Target, a DUF739 family protein from Macrococcus brunensis: MVNLFCTENRTERNESMEEVFDYEKLRSRMKECGFSQDNLAKSASIGRTSLSLKLNNKVAFTQTDMRRISKVLFIAAEEIGPYFFTPLVQKTELKGRGG

Starting minibinder: MKEEAEEAFRRWVAAQYRPYRRRYEESGNAEELRRQVLSDLKWFYRLARESGFEEAAELVLELMRAIERDAEEQ

In silico complex, binder last:
């Protein structure tokens, strides 16, 4: 009985450093292109709940998601990094030191 | 900024694709899964190259080569 692939991988991924991303640039692009979350989900063939979870760092975007969203929102390949891979900086660390 | 995004991209790709061997052994269709993973990695390779993420591009190539070596052993 080796069911390690799902349970331990999920726990390991949830505890991985820097797995939380800042999607504000993506949200701004949606607004610029006139897309609600619902309309983007339809156009990119992503479940509506799934897209919400992904934008809130509960589930990771897949390669297929990124490719489809980039096509819908006219995001060039060299721009994909800032949209999907901008690390979210811990706010408490910054506030606790800058004071 | 470029360094932080490149590291995040590299770590994410490694996390998503490193355990592919276990998936293949549990899958009933290892050839199709391998083909899908290689297709994903090719897309990420092009993205890394166009973004100037040289270290990430090297990681993606290493993952692709590892998958191809496993296929030869089968």

All structures and mutation effects here are inferred from computational predictions rather than measured.

## Candidate 1

Problem: How do D40A and S51N, in the binder's second helix, affect the starting design?

Solution: The candidate scores below it, so the start remains the baseline. Originally, D40 rests against target Q63, and S51 grazes target A77 and E78. The mutant cannot be placed reliably, leaving the cause unclear.

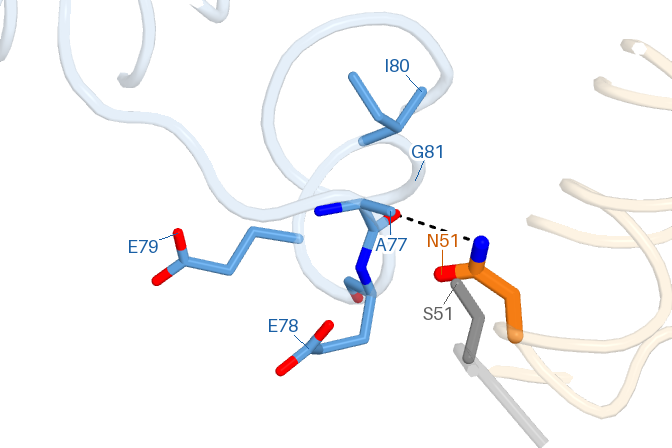
S51N beside target A77, E78 and G81, with the old side chain gray, the new one orange and target residues blue. Throughout, dashed lines are the polar contacts of just the one model drawn; some don't hold up in repeat predictions, and the text doesn't count them.

## Candidate 2

Problem: What do A8M and Y20F do in the binder's first helix?

Solution: Their predicted effect is negative. A8 lightly touches target F21, F85 and P87, while Y20 has no consistent partner. Methionine may crowd the alanine's site, but the mutant's position is uncertain and neither mutation is isolated.

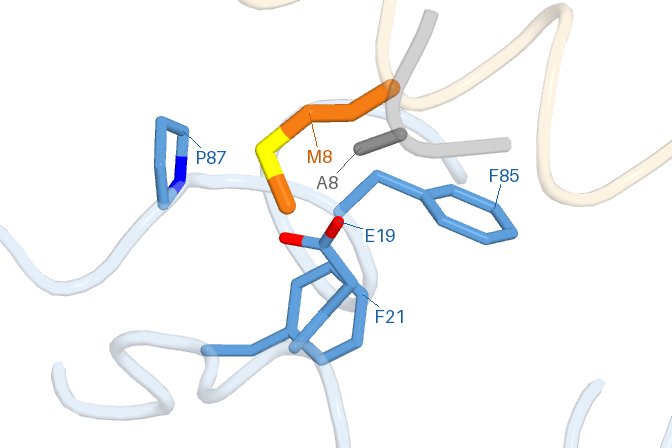
A8M near target E19, F21, F85 and P87.

## Candidate 3

Problem: What happens when L61A shortens a side chain in the binder's third helix?

Solution: It scores about level with the baseline and is not kept. The binder shifts, but neither leucine nor alanine here contacts the target steadily.

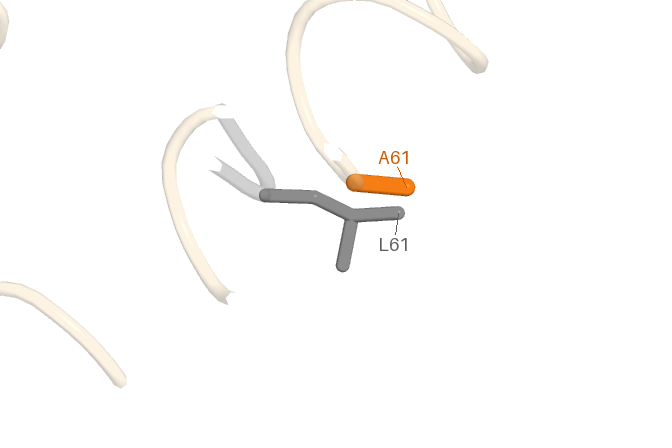
L61A, with no target residue close enough to draw.

## Candidate 4

Problem: How does the binder fare with A5Q in its first helix and F44I in its second?

Solution: The pair is predicted to stabilize the complex and joins the baseline. Where A5 only brushes target F85, the longer Q5 lies against target G81, P82 and F85 and hydrogen-bonds to T86. I44 keeps phenylalanine's contact with target Q63 but loses M66.

Binder W12 gains target T62, Q63 and a hydrogen bond to the F61 backbone, while binder W43 loses target I80. Glutamine's reach plausibly helps, though either mutation could be responsible.

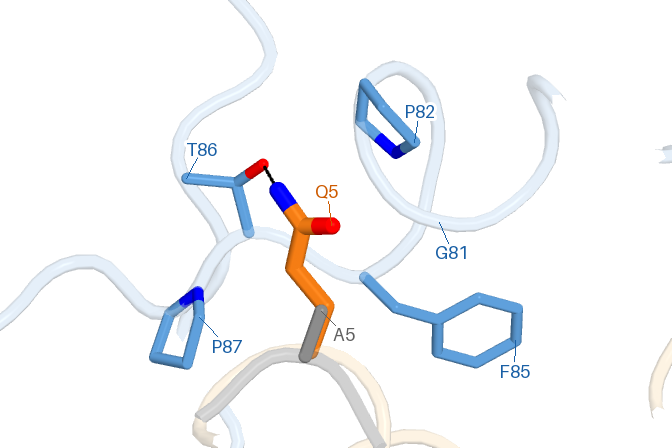
A5Q near target G81, P82, F85 and T86.

## Candidate 5

Problem: What is the effect of L47V in the binder's second helix?

Solution: It scores above the baseline and is carried forward. Leucine touches target A77 and I80; valine touches only I80. Binder W43 regains target I80, perhaps a useful repacking, although binder D40 and S51 lose hydrogen bonds to target Q63 and the A77 backbone, respectively.

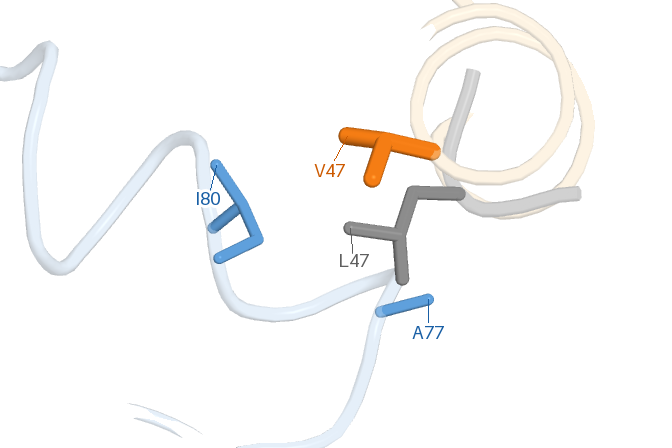
L47V beside target A77 and I80.

## Candidate 6

Problem: What follows from W43Q in the binder's second helix and F53L in the next loop?

Solution: The predicted effect is strongly negative. W43 spans target Q63, M66, R67 and I80, and F53 meets target G81. Glutamine probably cannot replace tryptophan's broad nonpolar face, but the mutant has no dependable placement, and F53L may contribute.

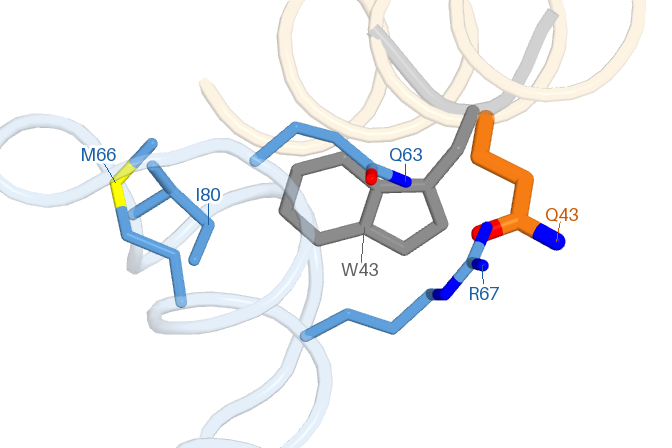
W43Q overlaid on the earlier pose, near target Q63, M66, R67 and I80.

## Candidate 7

Problem: What if the binder combines F53L with the charge reversal D40K?

Solution: This candidate scores far below the baseline. The original residues touch target G81 and Q63, respectively; their replacements cannot be located confidently. Lysine might be unwelcome on a target helix bearing positive R67, but F53L again confounds the comparison.

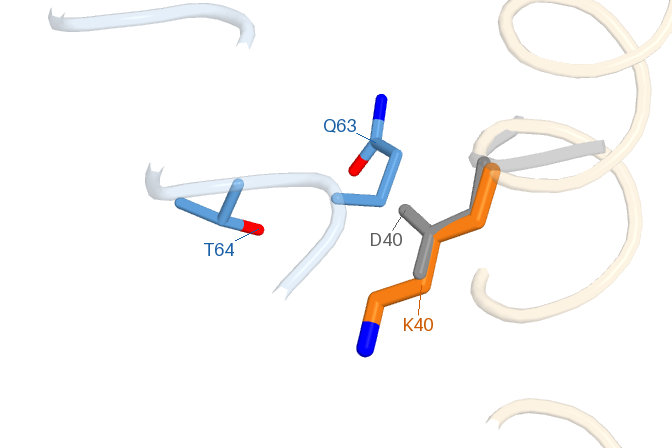
D40K beside target Q63 and T64.

## Candidate 8

Problem: How does the binder respond to Q5V and F53S?

Solution: The predicted effect is roughly neutral, and the baseline stands. V5 covers target G81, P82, F85 and T86 without glutamine's hydrogen bond, while S53 loses target G81. The binder shifts, and its W12 loses target T62 and the F61 backbone bond. Valine's nonpolar packing may offset these losses.

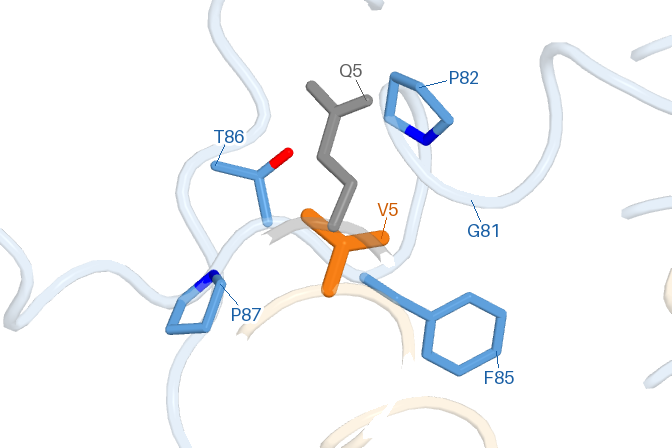
Q5V near target G81, P82, F85 and T86.

## Candidate 9

Problem: What happens when V47W puts a large ring on the binder's second helix?

Solution: It scores about the same, so V47 stays. Tryptophan extends beyond target I80 to Q63, M66, R67 and A77. As the binder moves, its S51 bonds to the target A77 backbone, but its W43 loses target M66 and I80. The two tryptophans may be competing for one surface.

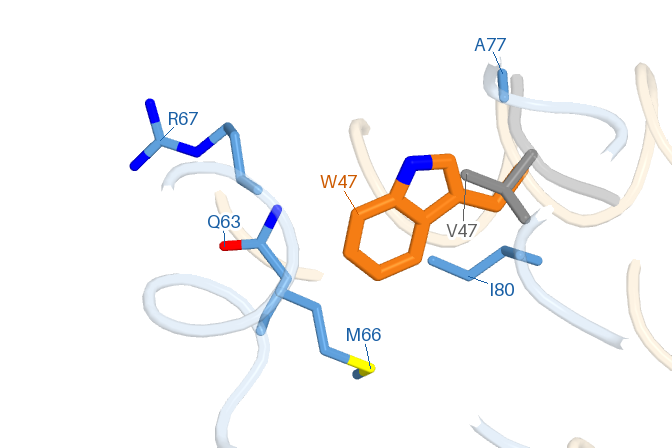
V47W among target Q63, M66, R67, A77 and I80.

## Candidate 10

Problem: What do F9V in the binder's first helix and V47Y in its second do together?

Solution: They are predicted to destabilize the complex greatly. V9 still touches target F85, and Y47 reaches past target I80 to G81 and F85. The binder shifts: its S39 and D40 gain hydrogen bonds to target R67 and T64, but its E4 leaves target P87 and its Q5 leaves target G81 and P82. Loosening the first helix may outweigh the new bonds.

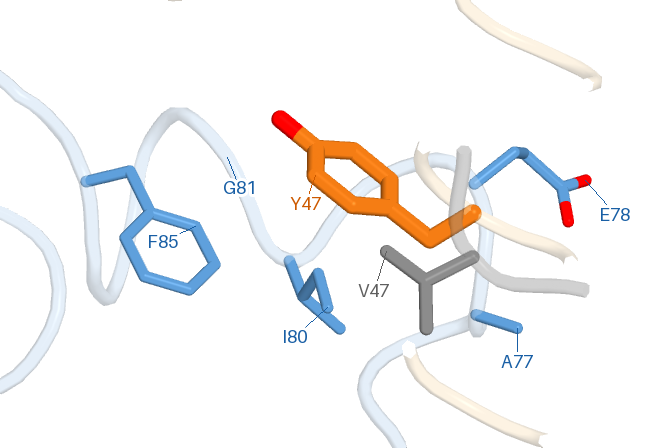
V47Y near target I80, G81 and F85.

## Candidate 11

Problem: How do E4R and P19S, both in the binder's first helix, compare with the baseline?

Solution: They score about level with it and are not adopted. The binder shifts, yet arginine rests on target P87 as glutamate does, suggesting that this contact is indifferent to charge. Neither P19 nor S19 has a steady target partner.

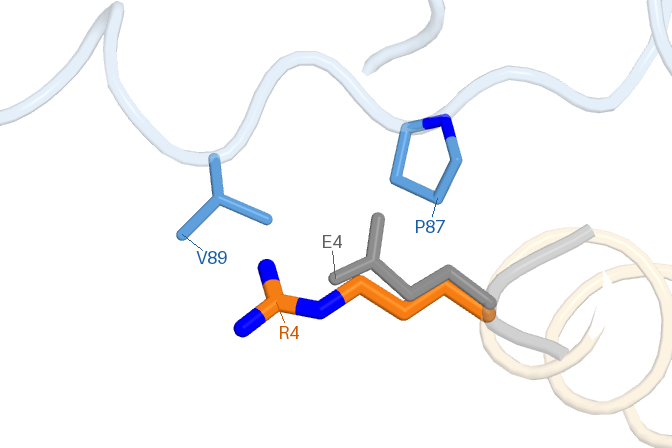
E4R near target P87 and V89, with the old binder overlaid on the new pose.

## Candidate 12

Problem: What comes of Q16E and Y20W in the binder's first helix?

Solution: The predicted effect is positive, and both enter the baseline. Q16 only skims target A60, whereas negatively charged E16 forms a salt bridge with target R13. W20, like the tyrosine, has no consistent contact. The charge pairing is a plausible cause, though it is not tested alone.

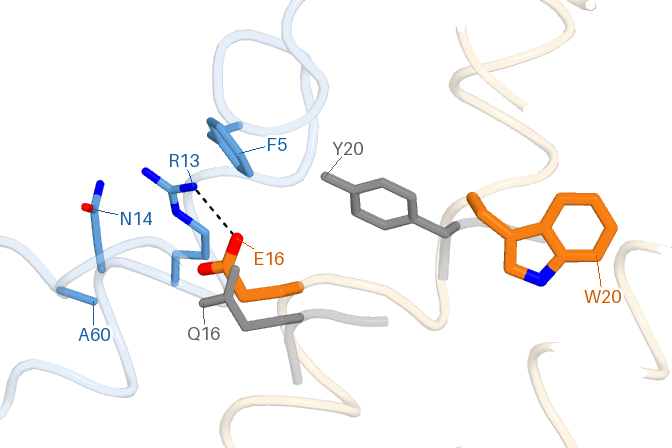
Q16E and Y20W with target F5, R13, N14 and A60.

## Candidate 13

Problem: What happens when D40A and E50A remove two acidic groups from the binder's second helix?

Solution: The candidate scores above the baseline and replaces it. A40 still meets target Q63, and A50 still meets target A77 and E78, without placing a negative charge beside E78. Relief of that repulsion may contribute. Binder W20 also gains target L4 and Q63, and target T62 passes from binder W12 to binder E16.

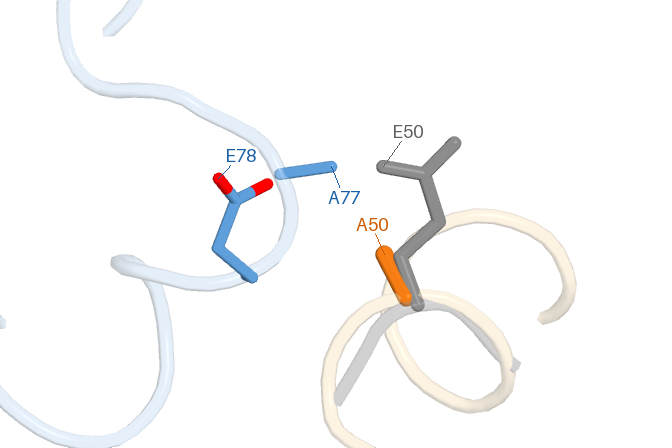
E50A beside target A77 and E78.

## Candidate 14

Problem: What does Q5S alone do to the binder?

Solution: It is predicted to destabilize the complex sharply. Q5 lies along target G81, P82 and F85 and bonds to T86; serine merely brushes target F85, T86 and P87. Binder W20 loses target Q63, while binder W12 regains target T62. Since valine was tolerated earlier, serine's shortcoming is probably too little packing surface.

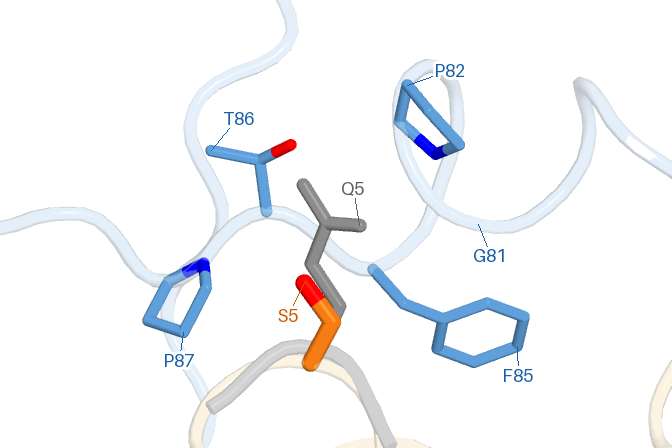
Q5S near target G81, P82, F85 and T86.

## Candidate 15

Problem: How do A8M and S27Q fare in the binder's first helix?

Solution: They score far below the baseline. A8 now nestles against target F21 and F85, while S27 has no steady contact. Methionine may be too large beside those rings, though no trustworthy arrangement of the mutant is available to show it.

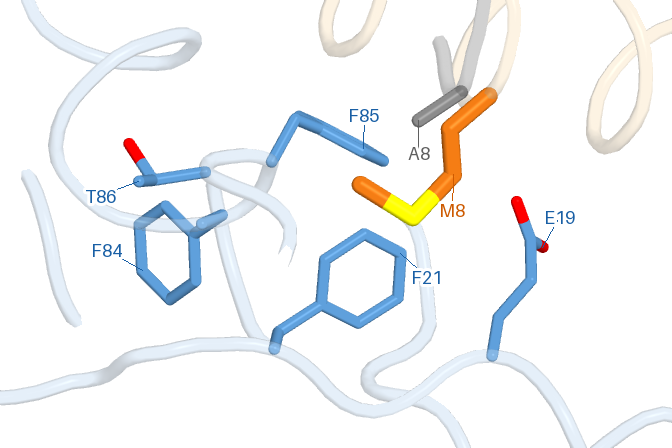
A8M overlaid on the earlier pose, near target E19, F21 and F85.

## Candidate 16

Problem: What if the binder pairs S27Q with P19S?

Solution: The predicted effect is negative. Neither position engages the target steadily, before or after. The binder shifts, its E16 losing target T62 to its W12, and its W20 losing target L4 and Q63. The harm therefore appears indirect.

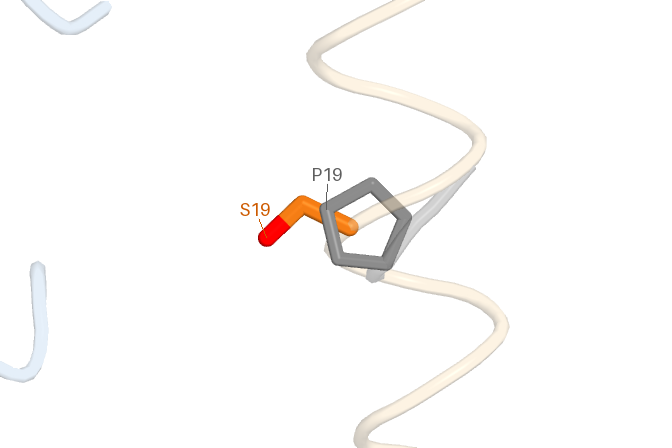
P19S, with no target residue near enough to show.

## Candidate 17

Problem: What does the binder mutation P19S do by itself?

Solution: It scores below the baseline. Neither residue holds a target contact, yet binder E16, W20 and L33 lose target T62, Q63 and V2, respectively. Proline may shape the helix to support these contacts. That would fit the neutral result of candidate 11, which precedes E16 and W20.

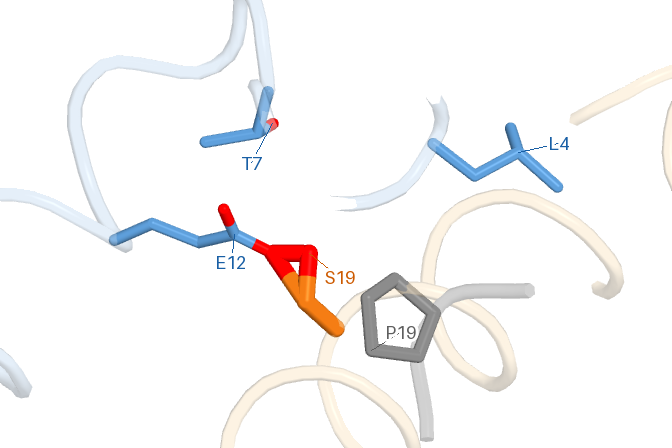
P19S with target L4, T7 and E12.

## Candidate 18

Problem: What results from Q5S with R23A in the binder's first helix?

Solution: The predicted effect is strongly negative. S5 bonds to the target F85 backbone but lacks glutamine's packing and its bond to target T86. A23 only grazes target L4, whose backbone accepted a hydrogen bond from arginine. The binder shifts, separating its Q36 from target L4 and its A50 from target A77. Serine's new bond apparently cannot compensate.

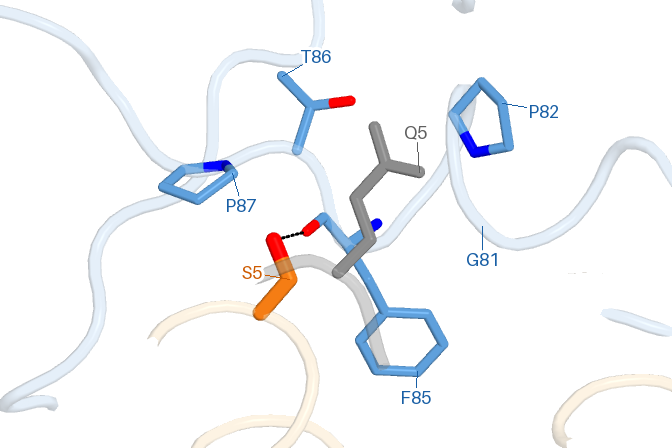
Q5S beside target G81, P82, F85 and T86.

## Candidate 19

Problem: How does the binder fare with A8M and S51N together?

Solution: The pair is predicted to destabilize the complex. M8 keeps target F21 but trades F85 for E19 and P87. Unlike the lightly touching serine, N51 bonds to the target A77 and G81 backbones and rests against E78. In the shifted binder, W12 gains target T62, but W20 loses target L4 and Q63, and R23 loses its bond to target L4. These losses may outweigh the local gains.

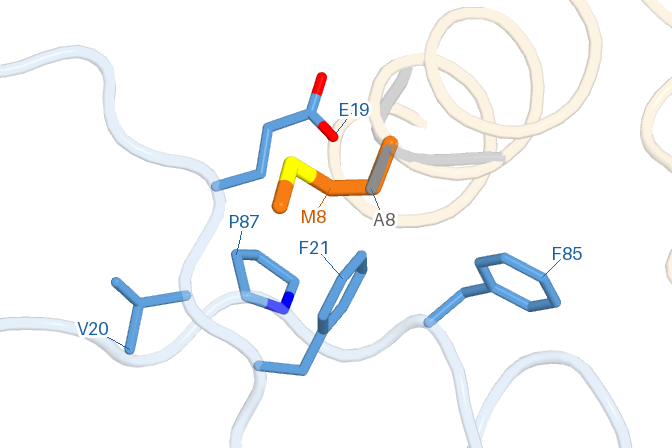
A8M near target E19, F21, F85 and P87, with the old binder overlaid on the new pose.

## What the predictions favor

The best design is candidate 13, which scores far above the start and carries A5Q, Q16E, Y20W, D40A, F44I, L47V and E50A.

Its sequence: MKEEQEEAFRRWVAAEYRPWRRRYEESGNAEELRRQVLSALKWIYRVARASGFEEAAELVLELMRAIERDAEEQ

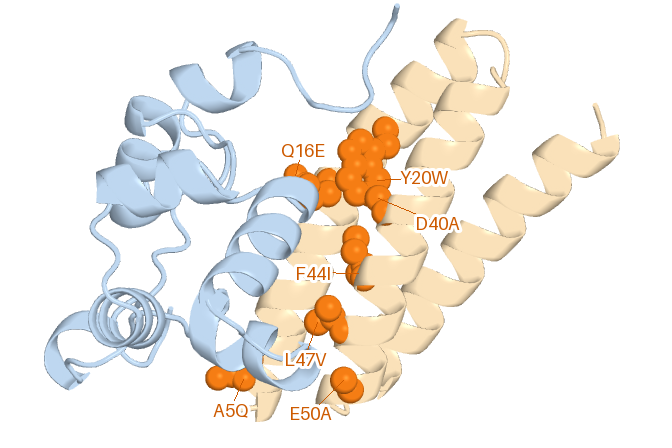
The whole final complex, with the target pale blue, the binder pale orange and side chains that differ from the start as orange spheres.

The predictions favor a first helix that fits closely around target F85. Binder position 5 needs enough side chain to cover target G81 and P82, as glutamine does, alongside a small A8 and an aromatic F9. Binder W12 spans target Q63, M66 and F85 and bonds to the F61 backbone, while binder R11 pairs with target E19.

Farther along, binder E16 ends up against target T62, bonded to the Q63 backbone. Binder W20, R23, Q36 and V37 gather around target L4, with P19 apparently giving indirect support.

On the second helix, the favored arrangement is a broad aromatic W43 across target Q63, M66, R67 and I80. Smaller nonpolar residues suffice at binder positions 40, 44 and 47, with an uncharged residue at 50 beside target E78.

The predictions argue against serine at binder position 5 and, in the final setting, at 19. A8M, W43Q, D40K, F53L and F9V with V47Y are also suspect, though each is tested only in combination. New contacts seem to offer little when they displace existing ones.